# Shaping a minibinder for a GNAT family N-acetyltransferase

Our target is a GNAT family N-acetyltransferase, with this sequence: MNIQLKVVTRENWEDALKLQVKDNQTKFVPSVAVSLAKVYIKPDGDAVEYQPFAIYNGDLMVGFVMHAVVKETTDMYWINGFIIDQKQQGNGYGKAALQESIYLIKNTFKACKEIRLTVHKDNISAKKLYESYGFQPLGHDYDGEEVYRLFV

We start from this helical minibinder of 84 residues: MSVEDFVRKYMSLEEVEKLLEYALKSIAALPEFRGEAERLLARLRAARSWSEFKKLVREVRRLIIEVDADLGAFAPYHYFRRRR

Here is the predicted structure of the unmutated complex.
């Protein structure tokens, strides 16, 4: 297993669009197309930087993750749009990619004190994964999305 | 070069249109958003001017905000929106 986060570029963005979660997971996470569109559309305002990554195991694209950040804050560093392609699930790639995301955020943004994400209340497997890394719920939700944080 | 800079600076208009088409198609697979997504997709395919495209982009932005709130996508529109 050789999990790496590689920047989404003109060379790989169309391949990233082909990534799909299982049919019963589509209610938990946006498509890669929706996540990438946020880079252009900026639905959260101009202060938010969206940094999309394709997740590779060696030369194989297996997933997608995006970081949504407001630089020089302590707590506005979010793991976003995180998916593992349905054909690639169950191989530990999600766990390894989450670790790589955490490392990349910590190493890139000196001011970061905590990393945040949201997870659908019914997405039990994702909650277990995040909790295994020490993410803990903040106790708030937004229309069934629970906010979790990891102190770094 | 940041990934955000790449998409904004170096993506051609045609590539942005293709990306938005894929996004609207994926949203149209969600029953509660199908009508609006299909309406915007038809307008995207019919757009002939920059002015029309800009209006469409604003509407796609609003739709994505609604989809994010419903799907529990992150980067928590609610947190960032309140900072405006």
């Amino acid at each position: 297993m050789n999990i790496q986060l590689k920047v989404v570029t003109r060379e790989n963005w169309e391949d990233a669009l082909k990534l799909q979660v299982k049919d019963n997971q589509t209610k938990f996470v946006p498509s890669v197309a929706v996540s990438l569109a946020k880079v252009y559309i900026k639905p959260d305002g101009d202060a938010v930087e969206y940094q999309p990554f394709a997740i590779y195991n060696g030369d194989l694209m297996v997933g997608f993750v995006m970081h949504a950040v407001v630089k020089e804050t302590t707590d506005m560093y979010w793991i976003n749009g995180f998916i593992i392609d349905q054909k690639q699930q169950g191989n530990g790639y999600g766990k390894a990619a989450l670790q790589e995301s955490i490392y990349l955020i910590k190493n890139t943004f000196k001011a970061c004190k905590e990393i945040r994400l949201t997870v659908h209340k019914d997405n039990i497997s994702a909650k277990k994964l995040y909790e295994s890394y020490g993410f803990q719920p903040l106790g708030h939700d937004y229309d069934g999305e629970e906010v979790y944080r990891l102190f770094v | 070069m940041s990934v955000e800079d790449f998409v904004r600076k170096y993506m051609s208009l045609e590539e942005v249109e293709k990306l938005l088409e894929y996004a609207l198609k994926s949203i149209a697979a969600l029953p509660e958003f199908r009508g609006e997504a299909e309406r915007l997709l038809a307008r995207l395919r019919a757009a002939r001017s920059w002015s029309e495209f800009k209006k469409l982009v604003r509407e796609v932005r609003r739709l994505i905000i609604e989809v994010d709130a419903d799907l529990g996508a992150f980067a928590p529109y609610h947190y960032f929106r309140r900072r405006r």

Let's walk across the site. The binder's first two helices lie against target Arg10, Trp13 and the helix running from Ala33 to Ile41. Its fourth helix meets target Val34, Lys38 and Pro43, and its fifth reaches target Trp78, Asn80 and Tyr142. Every structure and every effect on binding here is computed, not measured.

1. We begin with Y22V, A23H and A69Y together. Computationally, this mutant binds far less favorably than the starting design. Originally, binder Tyr22 rests on target Leu17, Ala23 sits against target Ala33 and Val34, and Ala69 grazes target Tyr142 and Asp143. The mutant cannot be placed reliably on the target, so we have no new contacts to read and cannot divide the blame. We keep the starting design.

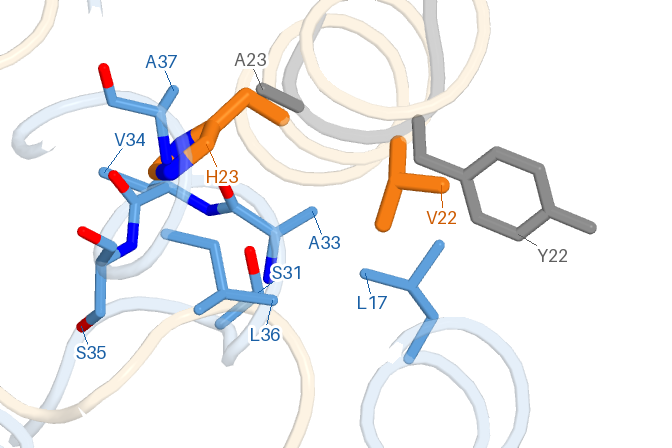
Here are Y22V and A23H near target Leu17, Ala33 and Val34, with old side chains gray, new ones orange and target residues blue. Throughout, dashed lines are the polar contacts of just the one model drawn; the text goes by what most predictions agree on, which may be fewer bonds.

2. Taken on its own, A73E is predicted to favor binding. Binder Ala73 touches target Pro30 and makes a backbone hydrogen bond to target Thr118. Glutamate keeps Pro30 and exchanges that bond for hydrogen bonds to target Asn80 and the backbone of target Gly81. The longer, polar side chain probably reaches partners that a methyl group cannot. We carry A73E forward.

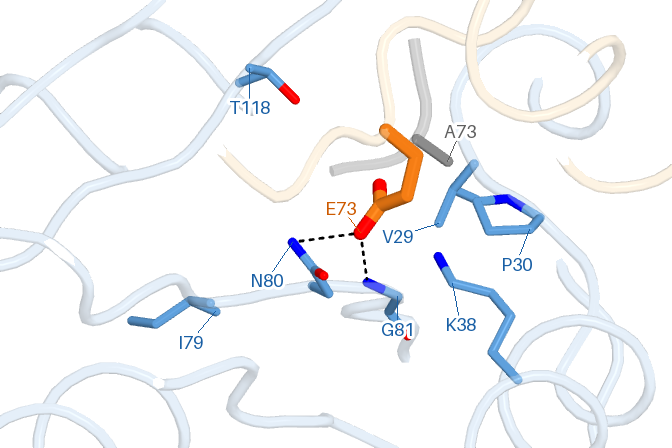
We see A73E among target Pro30, Asn80, Gly81 and Thr118.

3. Modelling A23L suggests far poorer binding than in the best design so far. Binder Ala23 fits against target Ala33 and Val34, and with leucine no dependable arrangement emerges. The helices likely approach too closely for a larger side chain, which would also fit the histidine in the first mutant. Alanine stays.

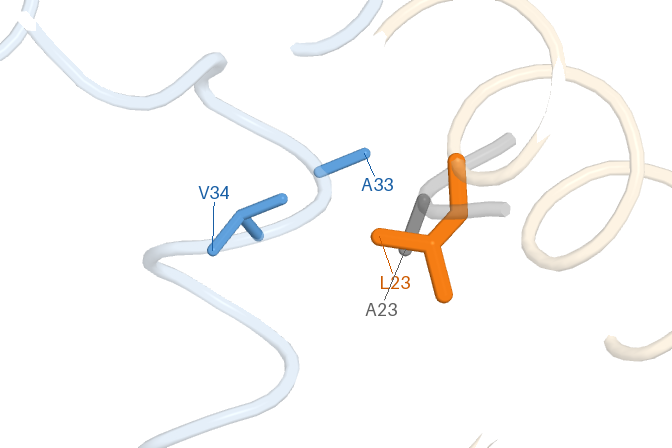
This is A23L beside target Ala33 and Val34.

4. D68W leaves the binder's predicted hold on the target looser. Binder Asp68 forms a salt bridge with target Lys38. Tryptophan instead lies against target Pro30, Val34 and Lys38, while binder Ile64 loses its contact with that lysine. The added surface apparently does not repay the lost charge pair, so we keep aspartate.

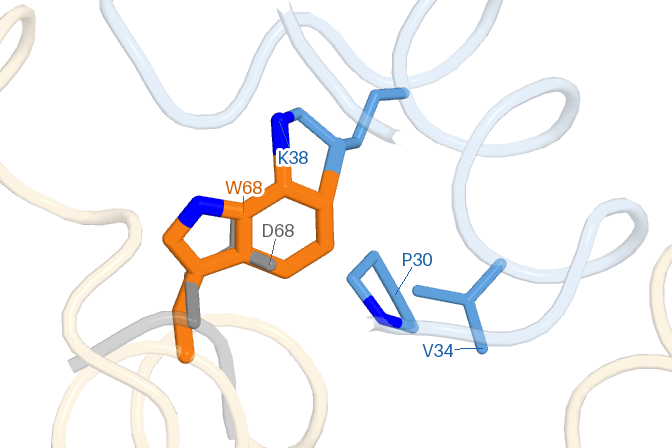
D68W appears with target Pro30, Val34 and Lys38.

5. With E15K applied, binding is expected to be reduced. Binder Glu15 pairs with target Arg10 and leans on target Trp13. Lysine keeps the tryptophan contact but loses the salt bridge, plausibly because it brings a positive charge toward arginine. Binder Tyr10 also loses its backbone hydrogen bond to target Arg10, and binder Lys18 leaves target Trp13. We keep glutamate.

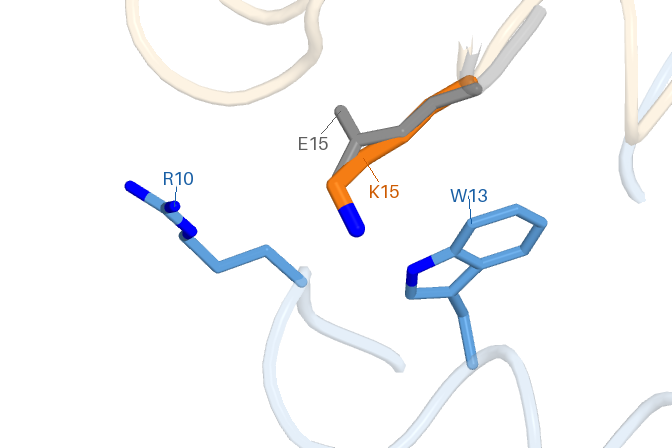
Here is E15K next to target Arg10 and Trp13.

6. Next come L19E, D68E and F74Y. Computationally, this mutant binds far less favorably than the best design so far. Beforehand, binder Leu19 nestles among target Trp13, Ala33, Leu36 and Ala37, Asp68 pairs with target Lys38, and Phe74 touches target Glu145. The mutant has no trustworthy placement, and this result alone cannot separate the replacements. We take none forward.

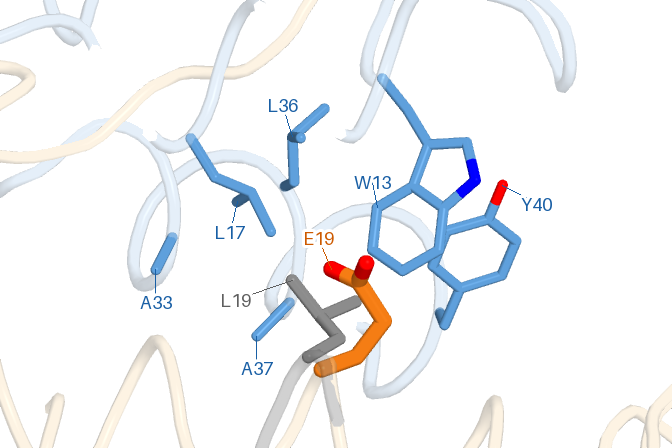
Of the three replacements, L19E is shown, with target Trp13, Ala33, Leu36 and Ala37.

7. Taken on its own, L19E is predicted to disfavor binding strongly. Again the binder finds no reliable position. Its Leu19 occupies a hydrophobic patch, where burying a carboxylate would probably be costly. This replacement could account for the previous result by itself, though that tells us nothing about D68E or F74Y. Leucine stays.

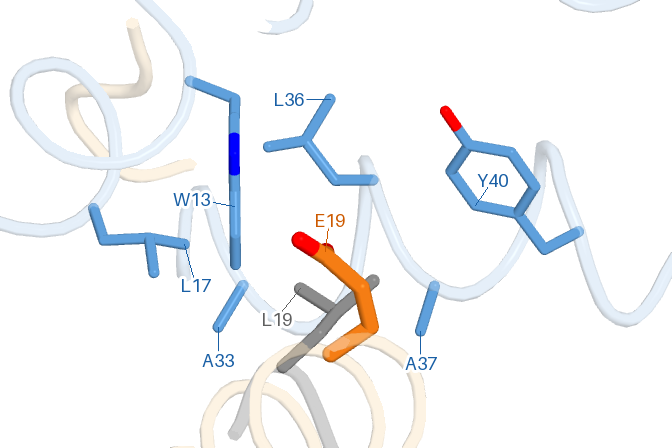
L19E is surrounded by target Trp13, Leu17, Ala33, Leu36, Ala37 and Tyr40.

8. Modelling E15D suggests poorer binding. Aspartate retains both the salt bridge to target Arg10 and the contact with target Trp13, so its direct contacts don't explain the drop. Elsewhere, binder Val3 gains target Tyr40, while binder Tyr10 loses its backbone bond to target Arg10. Perhaps the shorter side chain shifts the neighboring fit. We stay with glutamate.

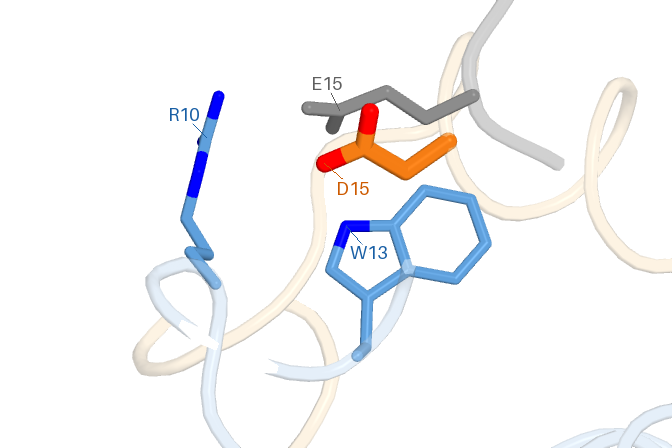
We see E15D alongside target Arg10 and Trp13.

9. Together, I64L, E73L and Y79F leave the predicted hold much looser. Binder Ile64 sits against target Val34 and Lys38, which leucine only brushes. Binder Leu73 lies on target Phe28, Val29 and Pro30, without glutamate's hydrogen bonds, and the ring at binder position 79 moves from target Tyr142 to His140. Binder Arg61, Ile65 and Leu71 lose contacts too. Any of these changes could contribute, and we discard the set.

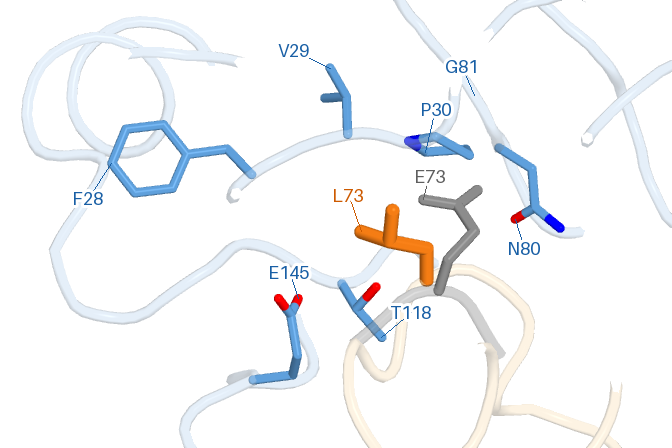
E73L is drawn with target Phe28, Val29, Pro30, Asn80 and Gly81.

10. With E15W applied, predicted binding is reduced. Tryptophan covers target Thr9, Arg10 and Trp13 but cannot form the salt bridge. Binder Tyr22 gains target Trp13, while binder Met11, Lys18 and Leu19 lose interactions with target Trp13, Glu14 and Ala33, respectively. Considering lysine and aspartate as well, this position seems to need both glutamate's charge and its length, so glutamate remains.

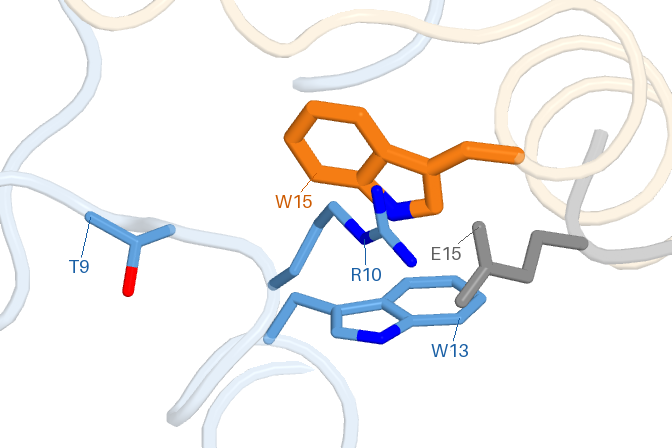
This is E15W by target Thr9, Arg10 and Trp13.

11. Computationally, the binder carrying L71G binds comparably to the best design so far. Binder Leu71 rests on target Lys27 and Pro30, whereas glycine merely skims target Glu145. Binder Gly72 loses its backbone bond to target Thr118, and binder Glu4 gains contact with target Glu49. The leucine's packing may therefore contribute little. With nothing gained overall, we keep leucine.

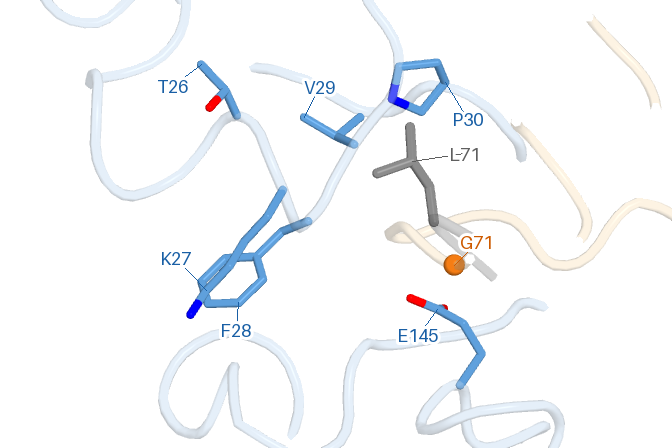
Here is L71G near target Lys27, Pro30 and Glu145.

12. Taken on its own, H78F appears neutral for predicted binding. Binder His78 scarcely reaches target Asp44, while phenylalanine settles against target Tyr142. Binder Glu73 also gains a salt bridge to target Lys38, and binder Phe80 gains target Ala68 and Trp78. The contacts don't explain why these additions bring no benefit. We don't adopt the replacement.

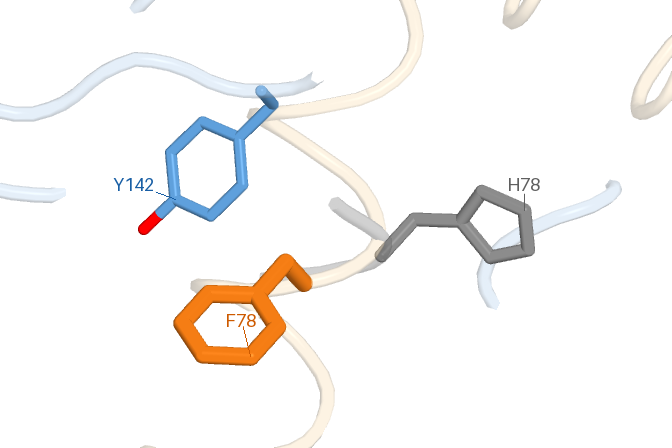
H78F is shown beside target Tyr142.

13. Modelling R61I, E73D and R83Y together suggests far poorer binding. Binder Arg61 touches target Ile41 and Pro43 and hydrogen-bonds to the target backbone at Lys42 and Pro43, but isoleucine keeps only Ile41. Binder Asp73 still bonds to target Gly81 but loses the hydrogen bond to target Asn80. Neither residue at binder position 83 makes a lasting contact. The lost hydrogen bonds are a plausible cause, though no replacement is isolated. We keep none.

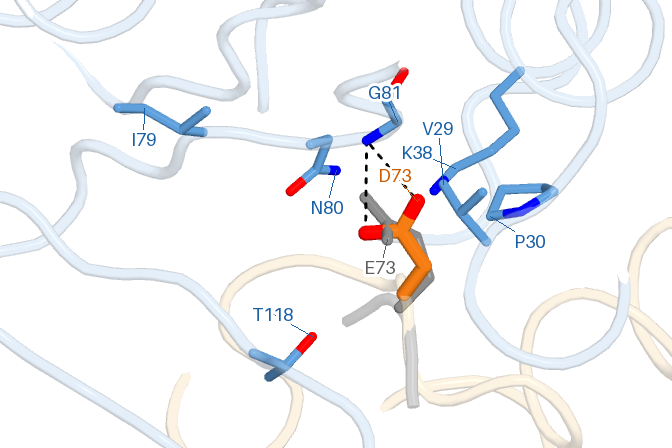
We see E73D among target Pro30, Asn80 and Gly81.

14. V3S leaves the binder's predicted hold tighter. In the best design so far, binder Val3 has no persistent partner. Serine touches target Val8 and Pro52 and hydrogen-bonds to their backbones. A small side chain with a hydroxyl probably suits these exposed backbone groups better than a branched hydrocarbon does. We carry V3S forward with A73E.

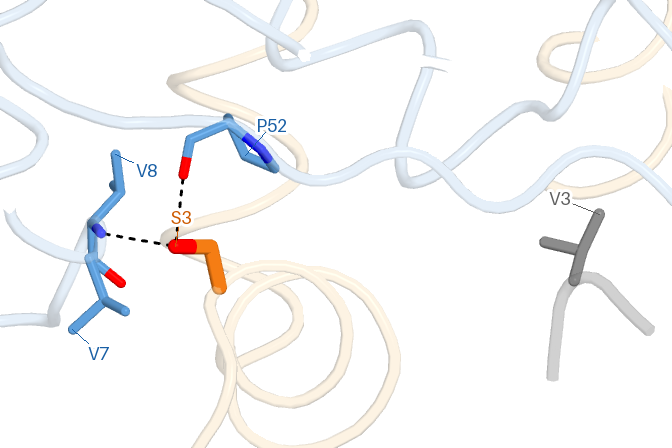
V3S appears with target Val7, Val8 and Pro52.

15. With D70E, F74G and H78Y applied, binding is expected to be enhanced. Binder Asp70 has no stable contact, and glutamate only grazes target Lys27 and His120. Binder position 74 gives up packing against target Asp44 and Trp78, but the backbones of binder Glu73, Gly74 and Ala75 now bond to target Glu145. Binder Tyr78 meets target Tyr142, as phenylalanine does without benefit in mutant 12. Glycine may let the backbone settle closer, but the credit belongs to the set, and we carry all three forward.

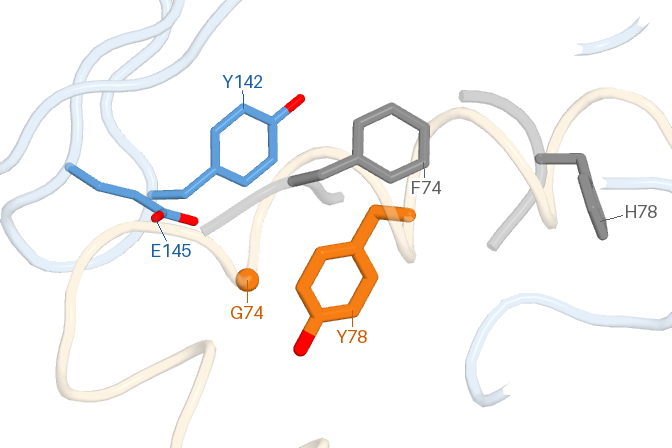
Here are F74G and H78Y with target Tyr142 and Glu145.

16. Computationally, the binder carrying R84V binds about as well as the best design so far. Neither arginine nor valine at the binder's last position engages the target consistently, which likely explains the indifference, although binder Glu73 picks up a salt bridge to target Lys38. Arginine stays.

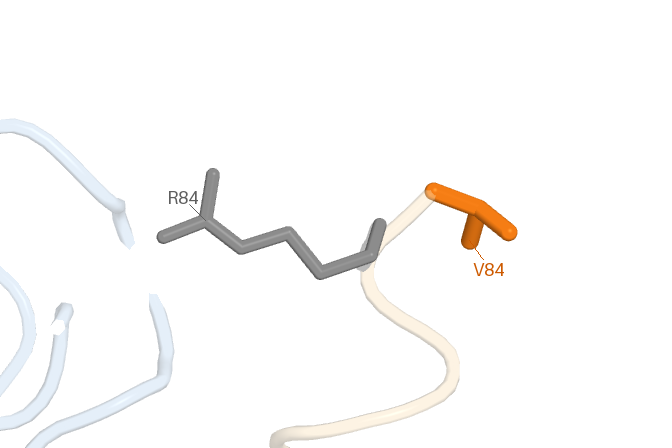
This is R84V, with no target residue near enough to draw.

17. Taken together, S3L, L71E and F80A are predicted to disfavor binding strongly. Binder Leu3 trades serine's hydrogen bonds for contact with target Val39 and Tyr40, and binder Glu4 loses its salt bridge to target Lys42. Binder Glu71 only skims the target loop around Lys27 and Pro30. Binder Phe80 fills a pocket of target Asp44, Val48, Ala68, Val70, Met76 and Trp78, where alanine hardly reaches Met76. Emptying that pocket is probably costly, but we cannot separate it from the other changes. We discard all three.

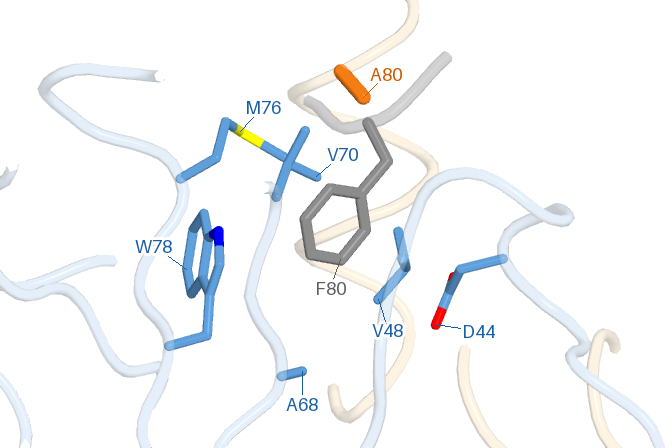
F80A is drawn among target Asp44, Val48, Ala68, Val70, Met76 and Trp78.

The best design overall carries V3S, D70E, A73E, F74G and H78Y, and is predicted to bind far better than the start: MSSEDFVRKYMSLEEVEKLLEYALKSIAALPEFRGEAERLLARLRAARSWSEFKKLVREVRRLIIEVDAELGEGAPYYYFRRRR

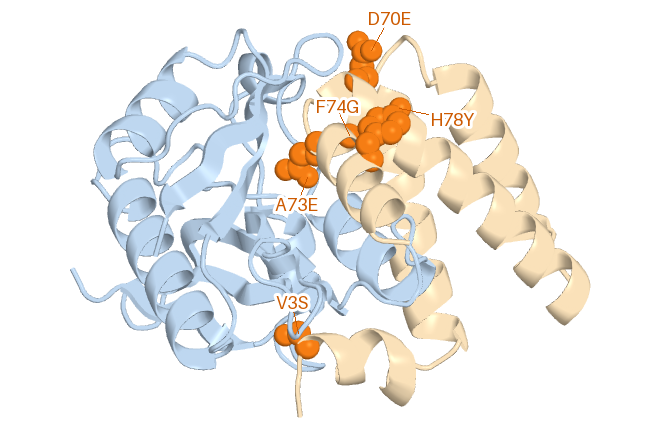
The whole final complex shows the target in pale blue and the binder in pale orange, with side chains that differ from the start as orange spheres.

So what does this target want? Against its helices, the predictions favor hydrophobic Leu19 and small Ala23 on the binder, flanked by Glu15 for target Arg10 and Asp68 for target Lys38. They also favor polar side chains that reach the target's backbone: Ser3 for target Val8 and Pro52, and Glu73 for target Gly81. With evidence only from combined replacements, they support binder Gly74 near target Glu145, Tyr78 on target Tyr142, Arg61 by target Ile41, and Phe80 in its largely hydrophobic pocket. Binder positions 71 and 84 tolerate the single replacements tried. What the predictions tell us to avoid is a negative charge at binder position 19, bulk at 23, tryptophan at 68, and a shorter, positive or aromatic side chain at 15.